# Mutating a minibinder against a MarR family regulator

The target is a DNA-binding MarR family transcriptional regulator from Alcaligenaceae: MNKPTSSKPTPGKIATQPSEDSVGYQLSATYRVLNRALQAQVARLDVPAGTWIFLRTIWEEDGLTQREVGRRVGIMEAAAGSALNKLESRGLIRRVRNADDRRKINIYLTERGRALGHELMPKADELTARMVEGFEHFEVAQLCNYLMRVRRNLRAVESAAGIKSEDTENTIDS

The starting design is a 63-residue minibinder with four helices: MSDYEEFKNDLYESRDKFEEAVKAGDKSAAKEALVDFLLENGPIALQYFISYFGPEAVKEVLE

The site mixes oily and polar surfaces. Binder helix 1 lies against the target's P18 loop and the helix bearing Y25, S28 and R32. Helix 2 reaches a largely hydrophobic patch around target F54, I75 and A79, helix 3 runs between these regions, and helix 4 touches target M76. None of these binders has been made or tested, so every structure and binding effect here is a prediction. Each candidate adds mutations to the current lead, initially the starting design, and is compared with it.

1. Variant Y4->K/K31->Q/L46->F brings a large loss in predicted affinity. In the current lead, Y4 on helix 1 rests against target P18, E20 and Y25 and hydrogen-bonds to the P18 backbone. Lysine is probably a poor substitute for that ring, but the candidate cannot be placed reliably on the target, and the other mutations may share the blame.

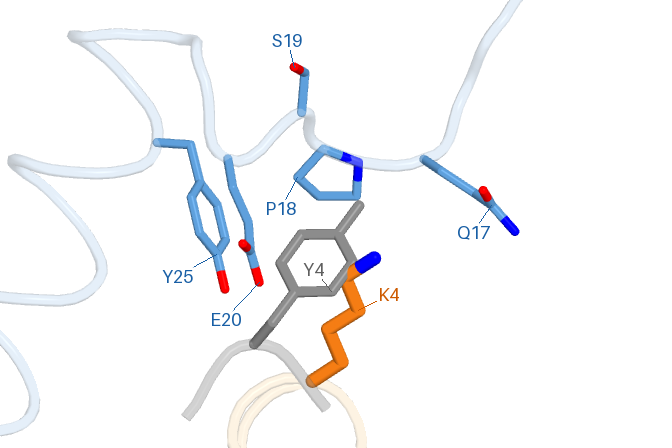
Y4->K near target P18, E20 and Y25, with the old side chain in gray, the new one in orange and target residues in blue. Only one of the repeated predictions is pictured each time, with dashes for its possible hydrogen bonds; the text follows the consensus of the predictions, so the two can differ.

2. Let's talk about Y12->E/N41->R. It is predicted to hurt binding. N41, at the end of helix 2, hydrogen-bonds to target R32. Arginine gives up that bond and sets one positive charge beside another, a likely source of repulsion. Binder position 12 has only a glancing contact to lose.

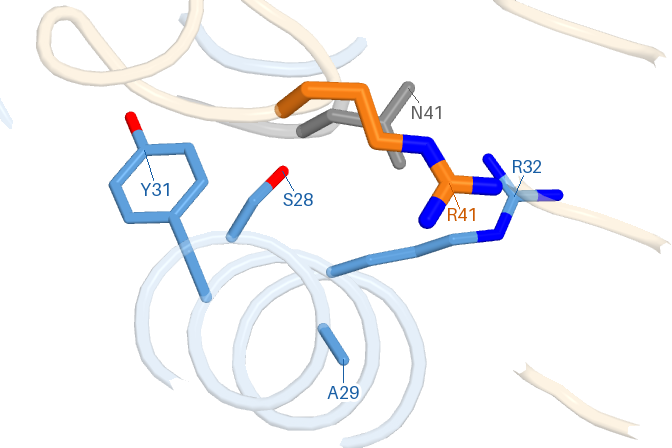
N41->R beside target S28, Y31 and R32.

3. Y52->Q/L62->M leaves the binder's predicted potency about the same. On helix 4, the flexible M62 keeps leucine's contact with target M76 and also reaches A78 and A79, while Q52 gives up tyrosine's light touch on target K13 through T16. These effects may be small, or they may cancel. Neither mutation is kept.

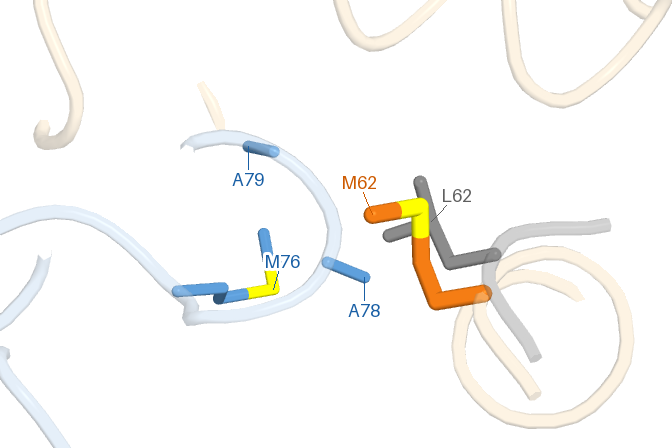
L62->M beside target M76, A78 and A79.

4. Variant F7->M/E13->W/Y48->I shows a steep drop in predicted affinity. The current lead's F7 and Y48 both press against target P18, from helices 1 and 3, whereas its E13 makes no lasting contact. Removing both rings plausibly undermines this part of the interface, though there is no dependable model of the new complex.

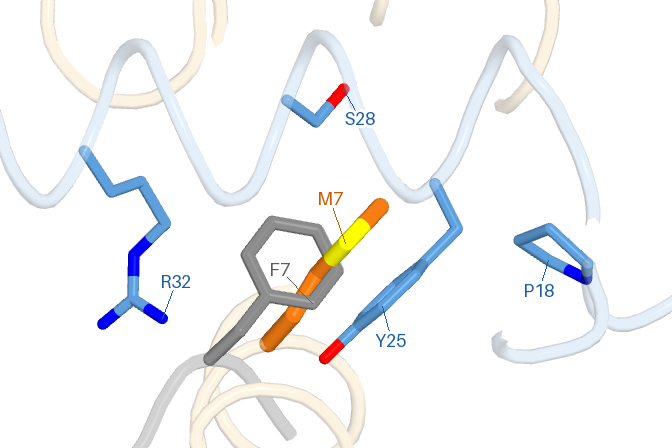
F7->M near target P18, Y25 and S28.

5. Consider E6->S/D10->L/L62->F. It hurts modelled binding. Helix 1 loses its salt bridges from E6 to target R36 and from D10 to target R32. S6 picks up a hydrogen bond to that R32 and F62 adds contact with target A78, but L10 finds no partner. Losing the acid at position 10 is one plausible cost.

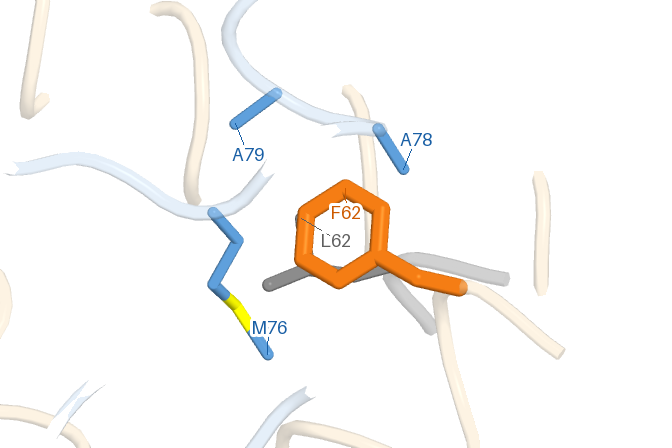
L62->F beside target M76, A78 and A79.

6. L39->N/E40->A/L46->D renders the binder less potent in the prediction. L39 on helix 2 nestles among target G50, F54, A83 and K86, and polar asparagine keeps only the backbone hydrogen bond to target N35. A40 loses its own backbone bond to that residue, while D46, like the leucine before it, just skims target M76. The vacated hydrophobic patch probably contributes.

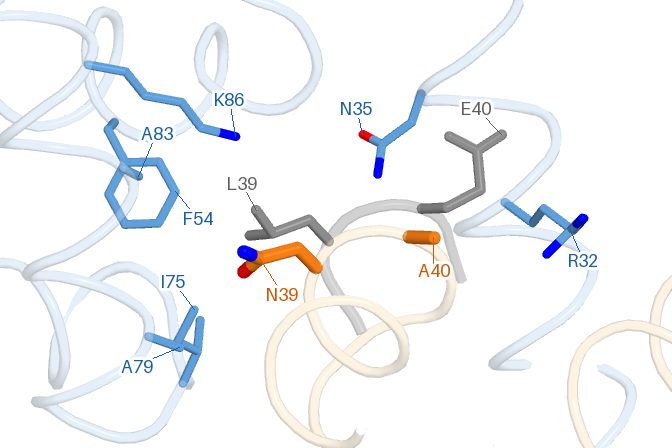
L39->N/E40->A among target R32, N35, F54, A83 and K86.

7. Variant F7->W/Q47->F brings a gain in predicted affinity and becomes the current lead. W7 preserves the aromatic contacts with target P18, Y25 and S28 and adds a hydrogen bond to S28, which phenylalanine's ring cannot offer. On helix 3, position 47 trades a faint contact with target G24 for one with L154. Tryptophan is the more visible explanation, although either mutation could contribute.

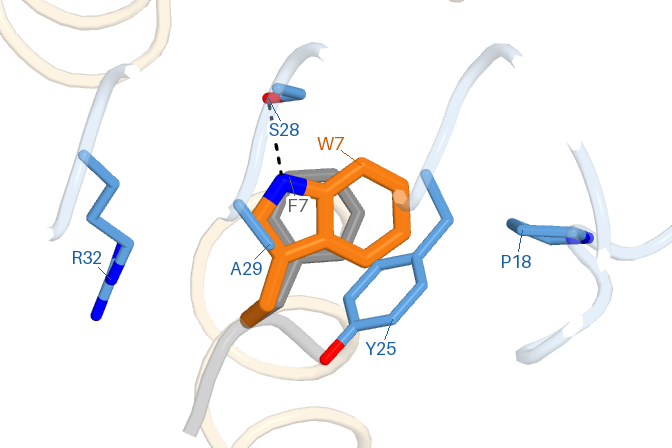
F7->W near target P18, Y25 and S28.

8. Let's talk about L11->A/F53->H/V58->L. It is expected to hurt binding badly. In the current lead, L11 touches target P18, V58 touches target I163, and F53 has no regular partner on the target. The mutations might disturb those contacts or the binder's own core, but with no trustworthy bound structure the cause stays open.

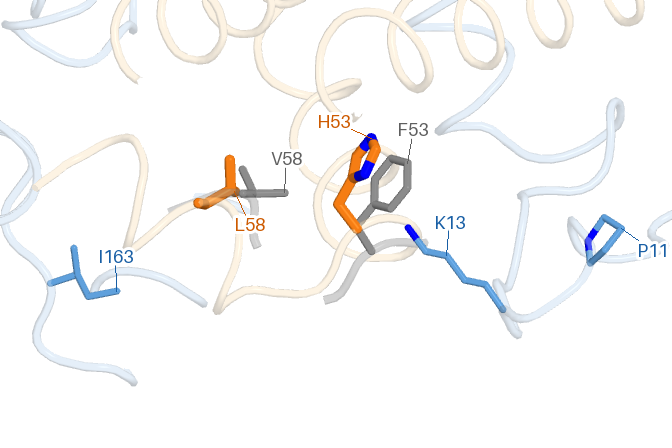
F53->H/V58->L with target P11, K13 and I163.

9. L38->A/L39->F/F47->H renders the binder far less potent in the model. A38 no longer leans on target I75, and H47 loses a light contact with target L154. F39 still meets target F54 and A83 but exchanges G50 and K86 for A79. A rigid ring may fit this patch less well than branched leucine, though its effect is not isolated.

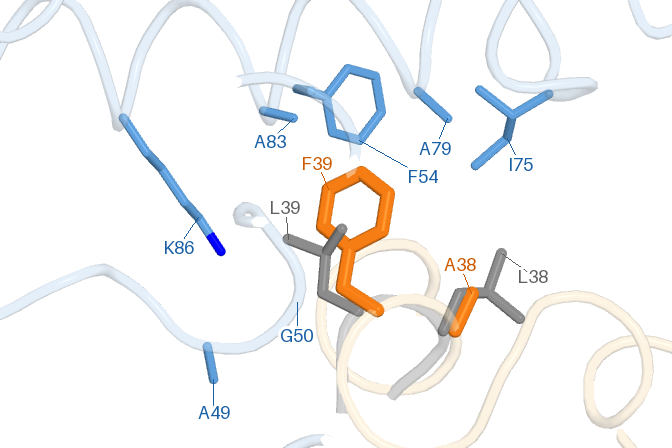
L38->A/L39->F among target F54, I75, A79 and A83.

10. Variant E6->K/Y12->N/Y48->F gains predicted affinity and takes over as the current lead. F48 stays against target P18 and G24 without tyrosine's hydrogen bond to the Y25 backbone. K6 forfeits the salt bridge to target R36, and N12 only grazes target Q17. These local changes do not explain the gain. Adjustments elsewhere may help, including a new salt bridge from binder E19 to target K13.

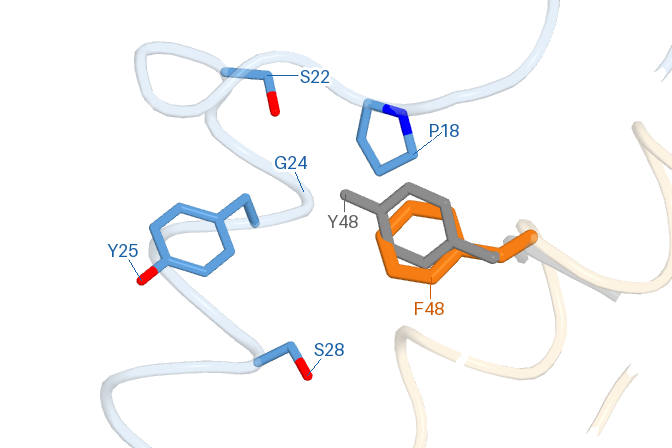
Y48->F near target P18, G24 and Y25.

11. Take N12->Q/V35->L/I50->V. It is predicted to weaken binding. Q12 gains a hydrogen bond to target Q17, and L35 adds target A78 to its contacts. However, the shorter V50 pulls back from target I163, and binder K31 and L38 lose target A78 and M76, respectively. The extra bulk at position 35 may be nudging helix 2 out of place.

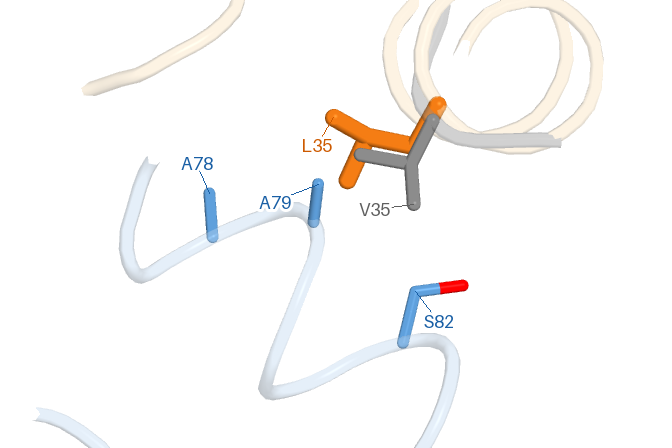
V35->L beside target A78, A79 and S82.

12. L38->S/S51->W makes the binder neither clearly more nor less potent in the prediction, so the current lead stays. W51 on helix 3 settles against target T16, which serine only brushes, while the small S38 largely releases target I75 and M76. Binder L34 picks up that methionine, but the salt bridges to target K13 and K86 disappear. Gains and losses seem to balance.

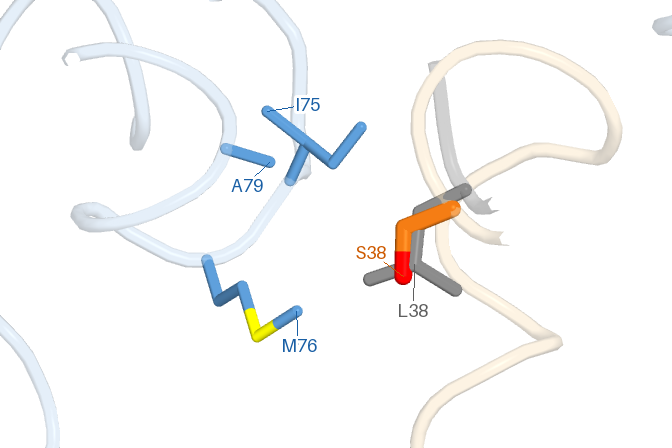
L38->S beside target I75, M76 and A79.

13. Variant Y4->N/W7->L/F47->L suffers a large loss in predicted affinity. The current lead's Y4 and W7 supply ring surface and hydrogen bonds around target P18 and Y25, and its F47 now lies against target L154, V157 and E158. Smaller side chains probably cannot cover the same area, although no reliable binding arrangement emerges to show which loss matters most.

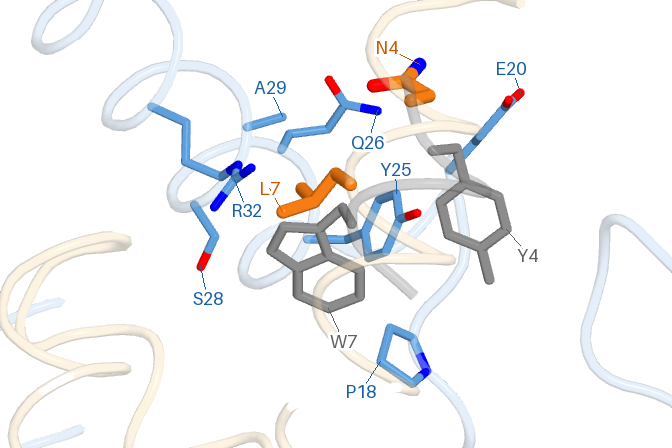
Y4->N/W7->L near target P18, E20, Y25 and S28.

14. Let's talk about L38->S/S51->W/Y52->R. It helps predicted binding, and this candidate becomes the current lead. Only Y52->R separates it from candidate 12, so arginine makes the difference in this setting. R52 keeps tyrosine's contacts with target K13 and T16 and adds G12, while W51 now stretches along target A15, T16, Q17 and P18. S38 again makes little contact. The flexible arginine may let the neighbouring tryptophan seat more fully.

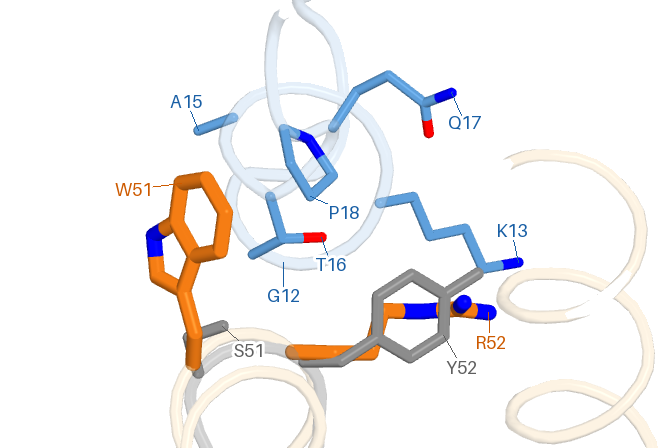
S51->W/Y52->R along target G12, K13 and A15 through P18.

15. E40->T/L46->I/R52->L sharply reduces the binder's expected potency. T40 touches target R32 but lacks glutamate's salt bridge to R36 and backbone hydrogen bond to N35. I46 keeps target I163 and loses E158, and L52 retains only a trace of contact with target K13. With separate regions loosened together, no one mutation can be singled out.

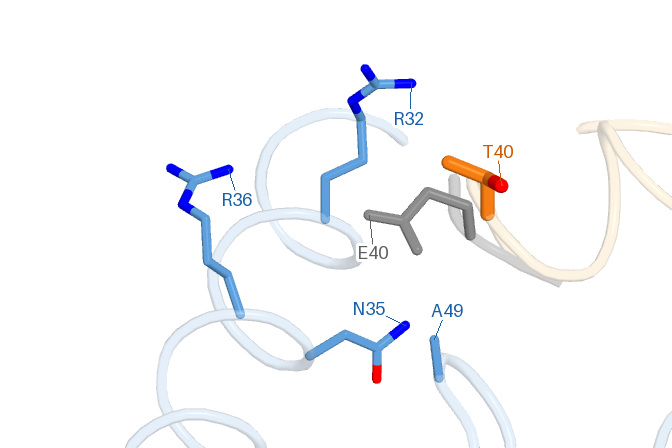
E40->T near target R32, N35 and R36.

16. Variant R15->Y/N41->M shows a large fall in predicted affinity. Y15 on helix 1 loses arginine's hydrogen bond to the backbone of target T16. M41 still touches target S28 and R32 but hydrogen-bonds to neither. Both sites appear to need well-placed polar groups, for which simple contact is a poor exchange.

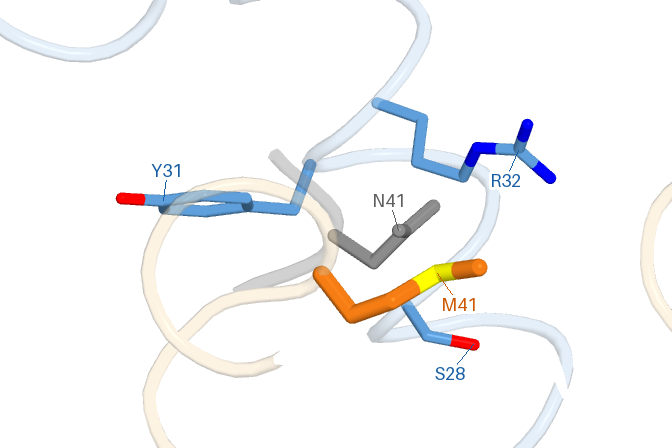
N41->M beside target S28, Y31 and R32.

17. Consider L39->F/W51->Y/V58->A. It greatly weakens computed binding. F39 shifts from target F54 and A79 to G50, A83 and K86, and its backbone bond to target N35 breaks. Y51 meets target I14 and T16, covering less than tryptophan does, and A58 loses a marginal contact with target I163. Poorer fit at positions 39 and 51 is a reasonable guess.

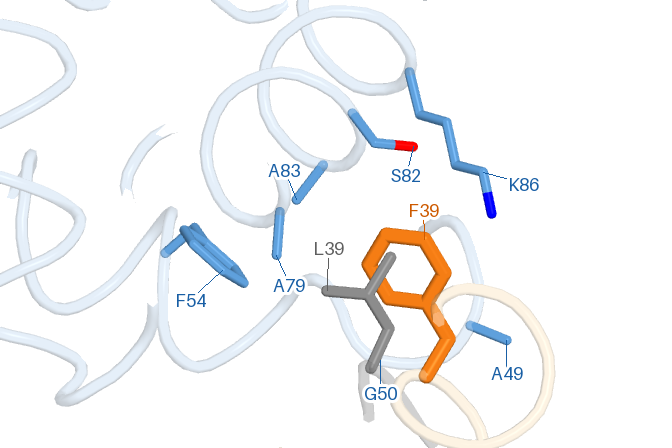
L39->F among target G50, F54, A79, A83 and K86.

18. R15->F/L39->F/I50->D renders the binder much less potent in the prediction. The F15 ring cannot hydrogen-bond to the backbone of target T16. F39 keeps target F54 and adds G50 and A83, but loses A79 and the bond to N35. D50 drops isoleucine's faint contacts with target A161 and I163, a nonpolar spot that probably suits a charge poorly. Any of these could contribute.

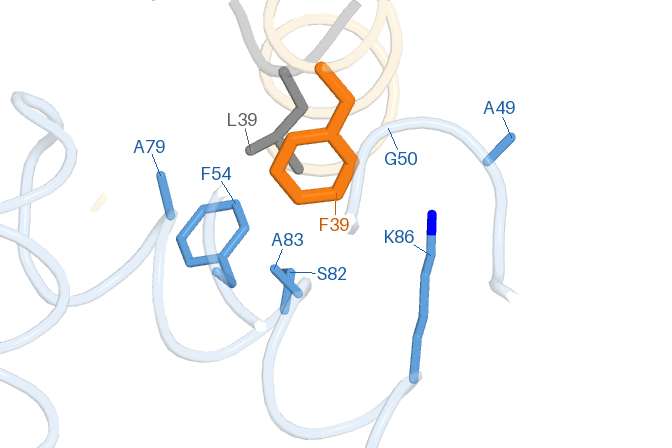
L39->F with target G50, F54, A79 and A83.

The best design is candidate 14, which carries E6->K/F7->W/Y12->N/L38->S/Q47->F/Y48->F/S51->W/Y52->R. Its interface is modelled with confidence, and it is predicted to bind far better than the starting design.

Its sequence is: MSDYEKWKNDLNESRDKFEEAVKAGDKSAAKEALVDFSLENGPIALFFFIWRFGPEAVKEVLE

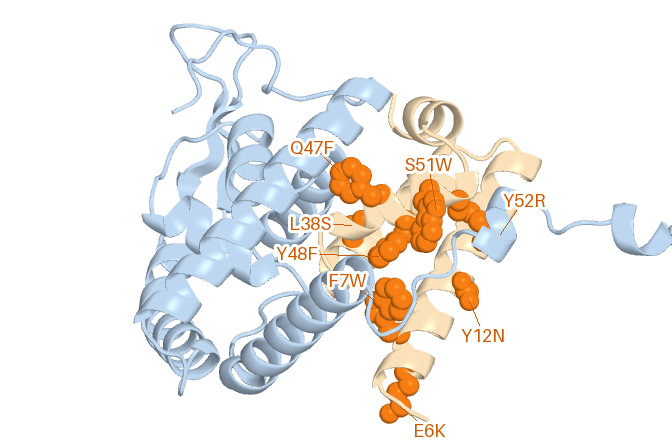
The whole final complex, with the target in pale blue, the binder in pale orange and the side chains that differ from the start as orange spheres.

So what does this target want from a binder? The predictions favor aromatic side chains around the target's P18 loop and Y25, supplied here by binder Y4, W7, F48 and W51, with L11 alongside. Every candidate that removes the ring at position 4, 7 or 48 fares much worse, although the hydroxyl at 48 is dispensable. W51 does better with arginine than with tyrosine at position 52, and F47 extends the interface to target L154 and V157.

The favored polar contacts are specific: binder R15 to the backbone of target T16, D10 and N41 to target R32, and E40 to target N35 and R36. At the hydrophobic patch around target F54, the predictions favor leucine at binder position 39. By contrast, the binder can do without its acid at position 6 and its leucine at 38.

The choices to avoid are phenylalanine or asparagine at 39, arginine or methionine at 41, an aromatic ring at 15, and a short neutral residue at 40. Because these mutations all come in groups, each preference is an inference about predicted binding that would need testing on its own.